Side-chain changes in a minibinder against a bacterial DUF4375 protein

An aspartate set between two glycines marks the binding site on the target, a bacterial DUF4375 domain-containing protein. The binder is a helical minibinder of 94 residues. All structures here are models, and each gain or loss in binding is a computed prediction that no experiment has checked.

Target sequence: MLTLKELIKNQKNFNESFFAEVSDKLWKIGEIEEIKNQTDEDLFLFYIAVNIIGNWKGDGWWEFICNYPQLIRYVPDTLAALKLPDMKAAFENVIKCFPENTVFEYSSTYIDTVNFLQNVRFKISDTYLNSIPADKRKEMSETLHKSIDALESLTDKRWAYDAKDDGWSDVIDFIEEKK

Starting binder sequence: SSSSEDSPFSLAGLEIAYEGARDALARGLDPDAARAAIPILEELRRIAERSGGAASRDEVSDVVHSLVPDRRQRREVFKLLHALFWAAAEELDR

The binder lays helix 4 across the site, from the target's Y161, past that aspartate, D59, and the nearby E63, to H145 and R121. Helix 3 adds hydrogen bonds to the target's D59, N115 and Q118, and the N-terminal loop lies against the target's N119, R121 and F122. Each variant is built on and compared with the incumbent, the best design so far. All changes are in the binder.

Variant 1. A89S alters a helix 4 alanine that rests against the target's R121. The calculation rates the variant about level with the starting design, which remains the incumbent. The serine only grazes the target's N119, V120 and R121, so its hydroxyl appears to add little.

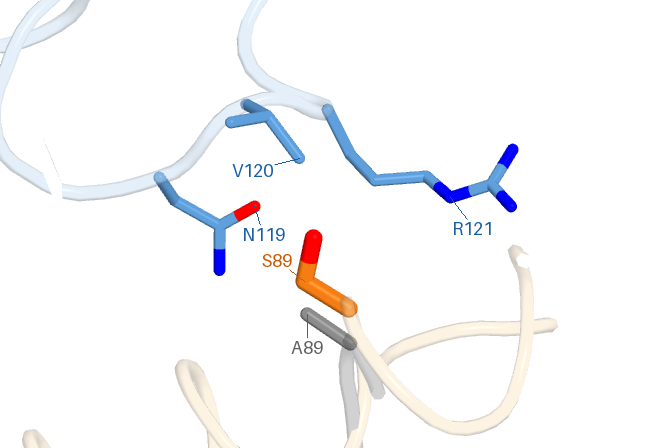
A89S beside the target's N119, V120 and R121, with the old side chain in gray, the new one in orange and target residues in blue. Throughout, dashed lines are the polar contacts of just the one model drawn; a bond that most other predictions lack is treated as absent in the text.

Variant 2. L92E and D93R change neighbors in helix 4 that both meet the target's R121, the leucine by packing and the aspartate through a salt bridge. The pair is disfavored by the calculation, and no reliable binding geometry emerges. Putting a positive charge opposite R121 is a plausible cause, although the loss of the leucine cannot be separated from it.

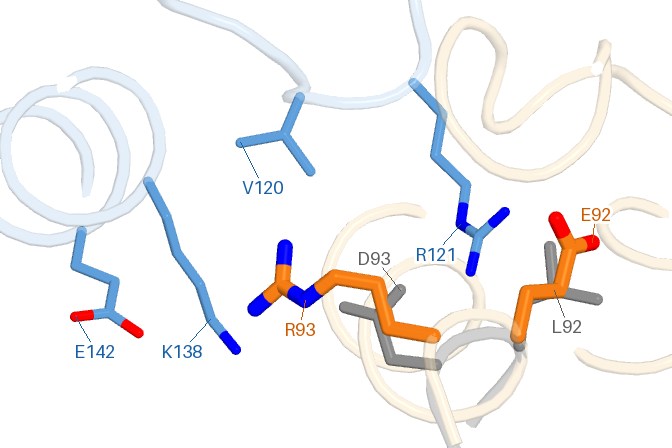
L92E and D93R, laid onto the earlier pose, with the target's V120, R121, K138 and E142.

Variant 3. F78M replaces a helix 4 phenylalanine that lies against the target's D59 and E63. The modelled interface deteriorates, and the binder can no longer be placed with confidence. A flexible methionine may cover this surface less well than a flat, rigid ring.

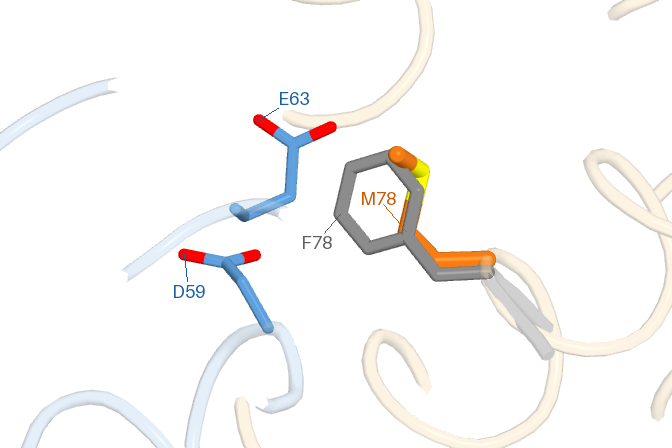
F78M with the target's D59 and E63.

Variant 4. F9Q changes a residue of the N-terminal loop that packs against the target's F122. This variant is strongly favored by the calculation and becomes the incumbent. The glutamine still lies against F122, so the contacts do not explain the gain. A polar side chain may simply suit a partly exposed loop better.

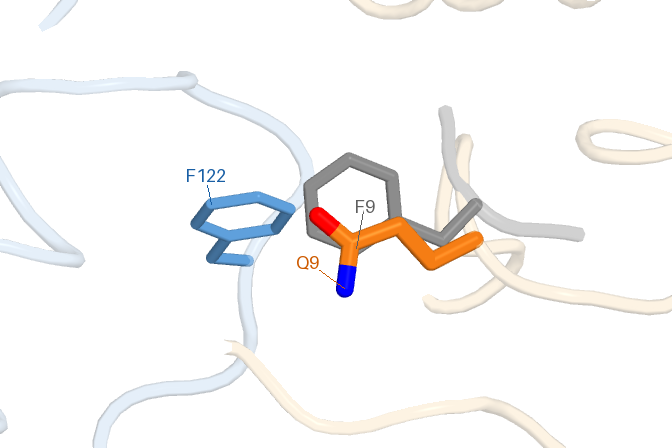
F9Q with the target's F122.

Variant 5. P8I and E90L are made together. The loop proline sits against the target's N119, R121 and F122, while E90, in helix 4, has no persistent partner. The modelled interface deteriorates, and neither change is kept. I8 retains only F122, and L90 brushes the target's K138. The binder's W86 reaches the target's V120 and its R57 and R75 gain hydrogen bonds, but the backbone of its D6 loses one to the target's R121. A looser hold by the loop may outweigh the gains in this background.

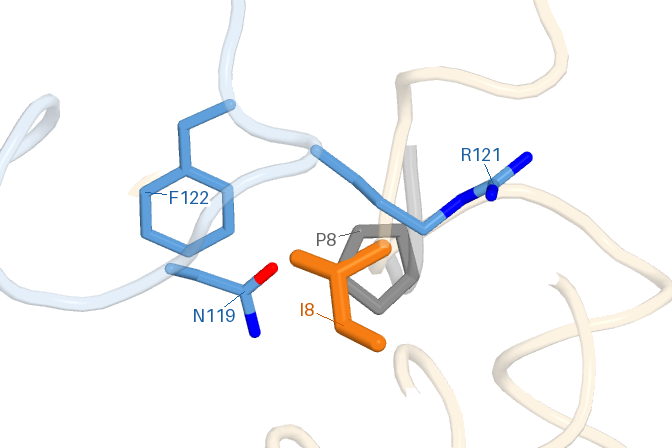
P8I with the target's N119, R121 and F122.

Variant 6. E5D shortens a loop residue that just reaches the target's K123, and L92A trims the helix 4 leucine resting on the target's R121. The calculation disfavors the combination. D5 now skims the target's I111, and A92 scarcely reaches R121, which also loses its contacts with the binder's D6 and P8. The thinner cover around that arginine is a likely cost.

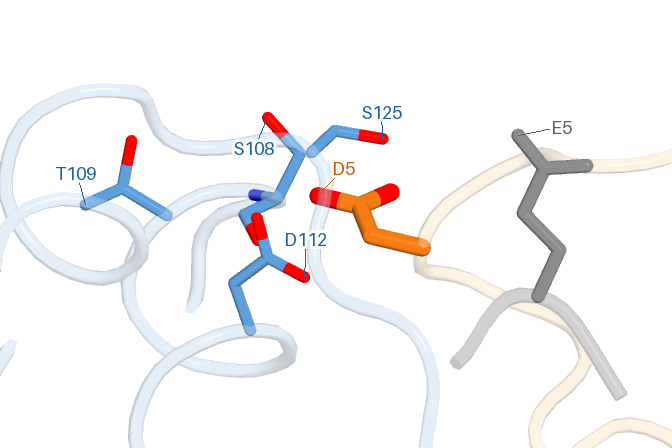
E5D, with the old binder laid onto the new pose, near the target's S108, T109, D112 and S125.

Variant 7. P8I is combined with E59N and R72E. The proline contacts the target's N119, R121 and F122, the binder's E59 in helix 3 has no lasting contact, and R72 in helix 4 lies on the target's Y161. The modelled interface deteriorates. I8 only grazes F122, the hydrogen bond from the binder's D6 is lost, and N59 finds no partner. E72 stays on Y161 but sits near the target's D162, while the binder's E90 approaches the target's E142. Either these like charges or the weakened loop contacts could be responsible.

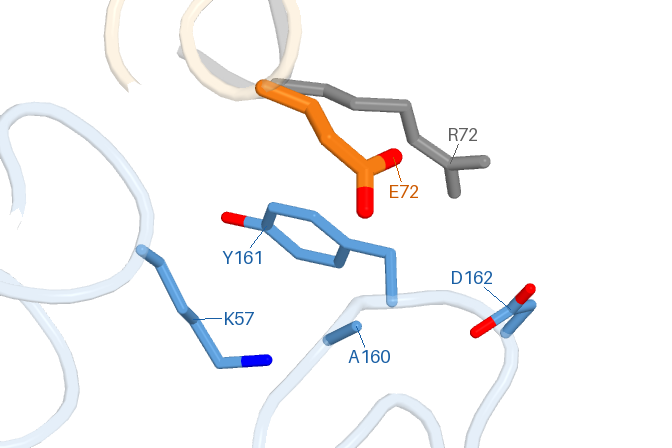
R72E with the target's K57, A160, Y161 and D162.

Variant 8. S61R and L67R, both in helix 3, accompany R72E. S61 just reaches the target's E63, L67 makes no regular contact, and R72 lies on the target's Y161. The calculation favors this set, and all three changes pass into the new incumbent. R61 forms salt bridges with the target's D59 and E63 and packs against its N67, while the binder's R57 gives up E63 and hydrogen-bonds to the target's N115. R67 has no partner, and E72 again lies on Y161 near D162. A long cation reaching the acidic patch is the likeliest source of the gain, though no variant isolates it.

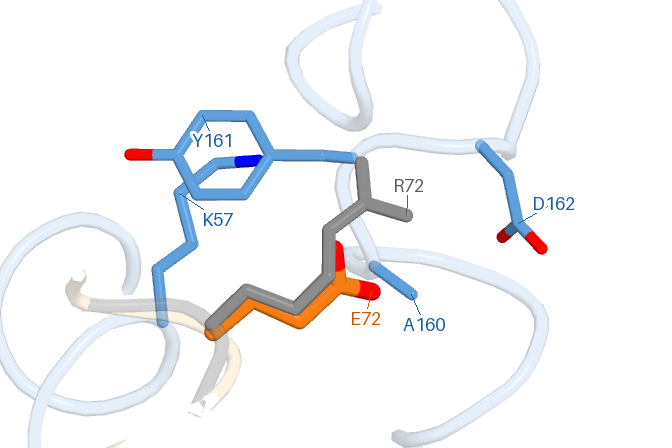
R72E with the target's K57, A160, Y161 and D162.

Variant 9. R71Y replaces a helix 4 arginine that forms a salt bridge with the target's E16, packs on its G58 and hydrogen-bonds to its Y161. The modelled interface deteriorates sharply, leaving no dependable pose. Tyrosine lacks the charge and flexible reach that probably let arginine link these partners.

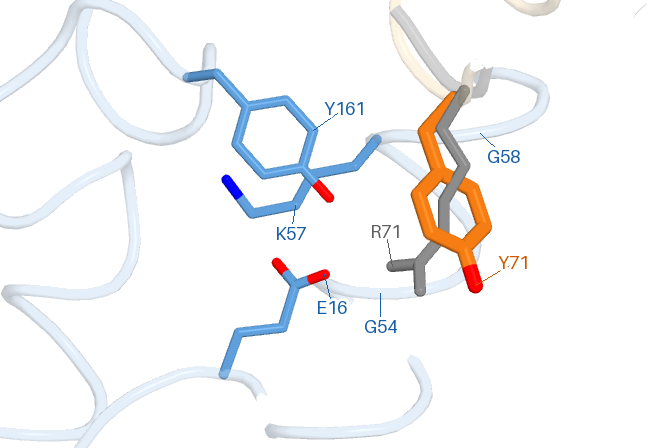
R71Y with the target's E16, G54, K57, G58 and Y161.

Variant 10. R61S, F78M and W86R are applied together. R61 and F78 both engage the target's D59 and E63, and W86, in helix 4, packs against the target's S141, E142 and H145. The variant is heavily disfavored by the calculation. S61 loses its hold on the target, M78 keeps only E63, and R86 makes glancing contact with H145 and D149. The loss of salt bridges and aromatic packing together probably explains the drop, and only F78M has been disfavored on its own.

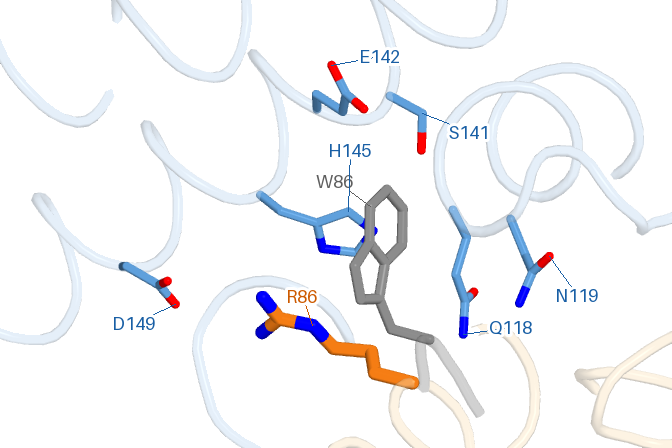
W86R with the target's Q118, N119, S141, E142, H145 and D149.

Variant 11. E72W, F78H and H82Y all fall in helix 4. E72 lies on the target's Y161 near D162, F78 covers D59 and E63, and H82 packs on the target's W62 and hydrogen-bonds to E63. A large deterioration of the modelled interface follows, with no trustworthy placement of the binder. The bulkier rings at 72 and 82 may not fit, or histidine may be a poor substitute at 78.

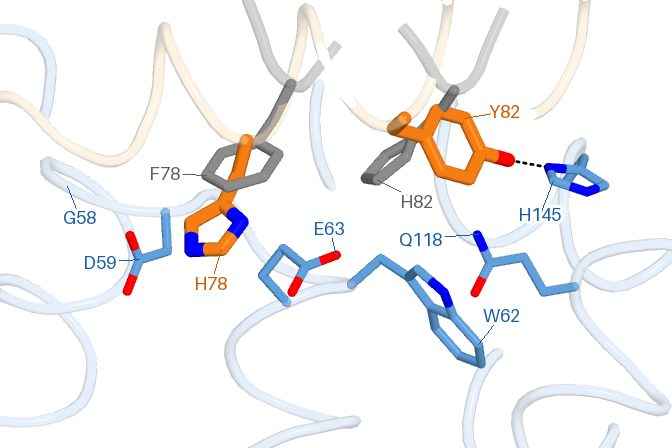
F78H and H82Y with the target's G58, D59, W62, E63, Q118 and H145.

Variant 12. P8I and E90L are made on an incumbent that now carries R61, R67 and E72. As before, P8 touches the target's N119, R121 and F122, and E90 has no stable partner. Here the pair is favored by the calculation, and both changes are carried forward. I8 packs on F122, L90 brushes the target's K138, and the binder's W86 extends its packing to the target's N119 and V120. Better seating of the tryptophan may help, but similar contacts appear in variant 5 and do not fully explain the reversal. The value of this pair evidently depends on the rest of the binder.

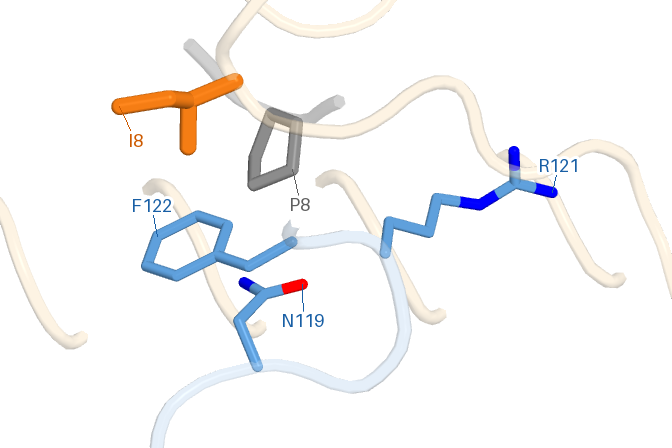
P8I with the target's N119, R121 and F122.

Variant 13. E42R reverses a charge in helix 2, at a position with no sustained target contact. The calculation disfavors it. The arginine also stays clear of the target, so any cause is presumably indirect, perhaps in the binder's own charge balance.

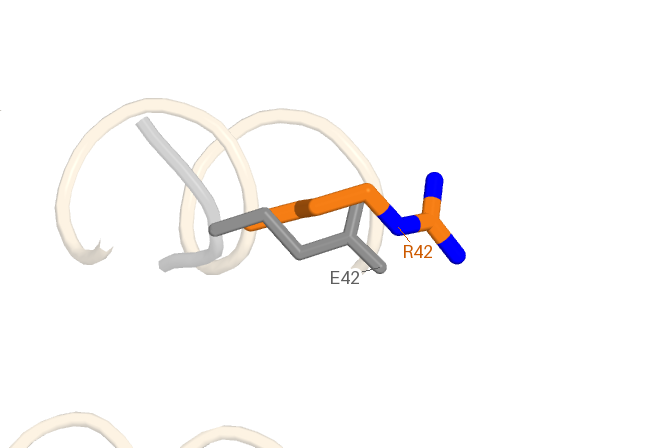
E42R, with no target residue close enough to be drawn.

Variant 14. S4E, F85Y and W86H span the loop and helix 4. S4 has no settled contact, F85 makes a backbone hydrogen bond with the target's N119, and W86 lies against the target's N119, V120, S141, E142 and H145. The modelled interface deteriorates severely, and the pose becomes uncertain. Histidine probably cannot fill the space of the tryptophan, though the other changes may contribute.

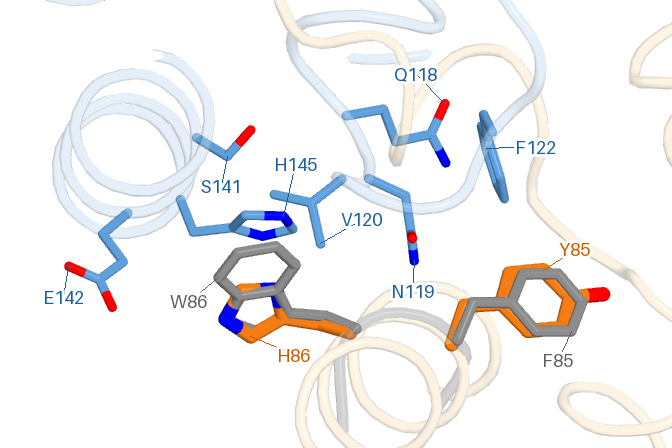
F85Y and W86H, laid onto the earlier pose, with the target's Q118, N119, V120, F122, S141, E142 and H145.

Variant 15. R74Q replaces a helix 4 arginine that hydrogen-bonds to the backbone of the target's G58 and forms a salt bridge with its D59. This single change is strongly disfavored by the calculation and yields no convincing complex. Glutamine can donate hydrogen bonds but is shorter and neutral, which suggests that reach and charge matter here.

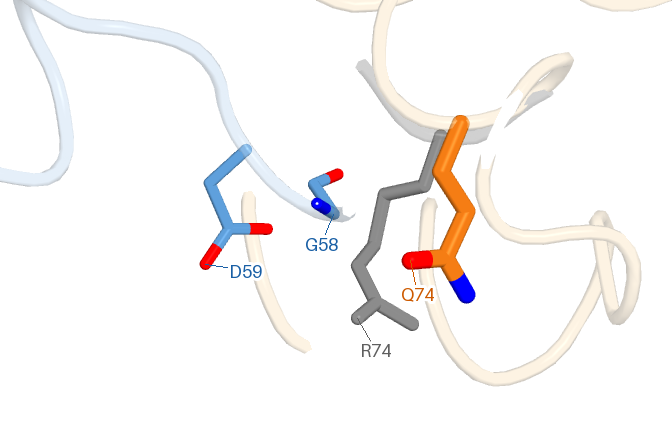
R74Q with the target's G58 and D59.

Variant 16. E72M and W86L alter separate parts of helix 4. E72 packs on the target's Y161 and hydrogen-bonds to its backbone, while W86 sits between the target's N119–V120 loop and the helix bearing H145. The modelled interface deteriorates greatly, and the binder has no well-defined position. Hydrophobicity alone may be insufficient at 86, although the loss of the glutamate's hydrogen bond could also count.

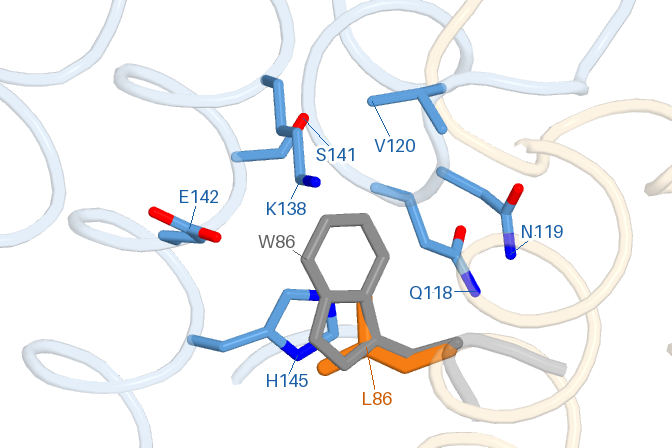
W86L, laid onto the earlier pose, with the target's Q118, N119, V120, K138, S141, E142 and H145.

Variant 17. F78K puts a positive charge in place of the ring that lies on the target's D59 and E63. The calculation disfavors it by a wide margin and finds no secure pose. Together with the methionine result, this suggests that the position needs the shape of phenylalanine more than a complementary charge, which the binder's R61 and R74 already supply.

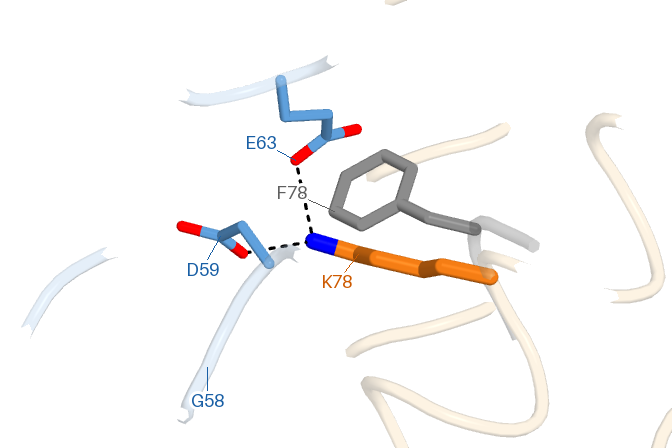
F78K with the target's G58, D59 and E63.

The best design overall is variant 12, which carries P8I, F9Q, S61R, L67R, R72E and E90L. Its interface is modelled with confidence, and it is predicted to bind far better than the starting design.

Final binder sequence: SSSSEDSIQSLAGLEIAYEGARDALARGLDPDAARAAIPILEELRRIAERSGGAASRDEVRDVVHSRVPDREQRREVFKLLHALFWAAALELDR

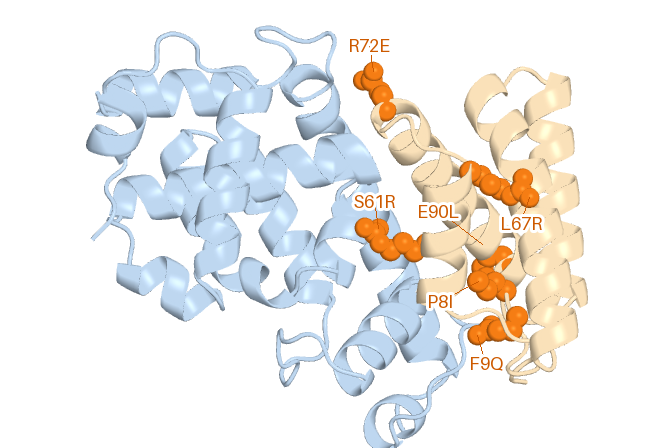
The final complex, with the target in pale blue, the binder in pale orange and the side chains that differ from the start as orange spheres.

The predictions favor a binder that meets the target's G58–E63 stretch with arginines and aromatic rings. Arginine at binder positions 71 and 74 supplies hydrogen bonds to the target's backbone, and R74 also pairs with D59. Arginine at 61 bridges D59 and E63, although its benefit is seen only in combination. Phenylalanine is preferred at 78 and, on evidence from combined changes, tryptophan at 86 and histidine at 82. Near the target's R121, the calculation supports keeping L92 and D93, while position 89 tolerates alanine or serine. In the loop, glutamine is much preferred to phenylalanine at 9, whereas I8 with L90 helps in only one of the backgrounds tried. The predictions argue against removing the charge at 71 or 74, putting a flexible chain at 78, even a positive one, and giving up the large ring at 86.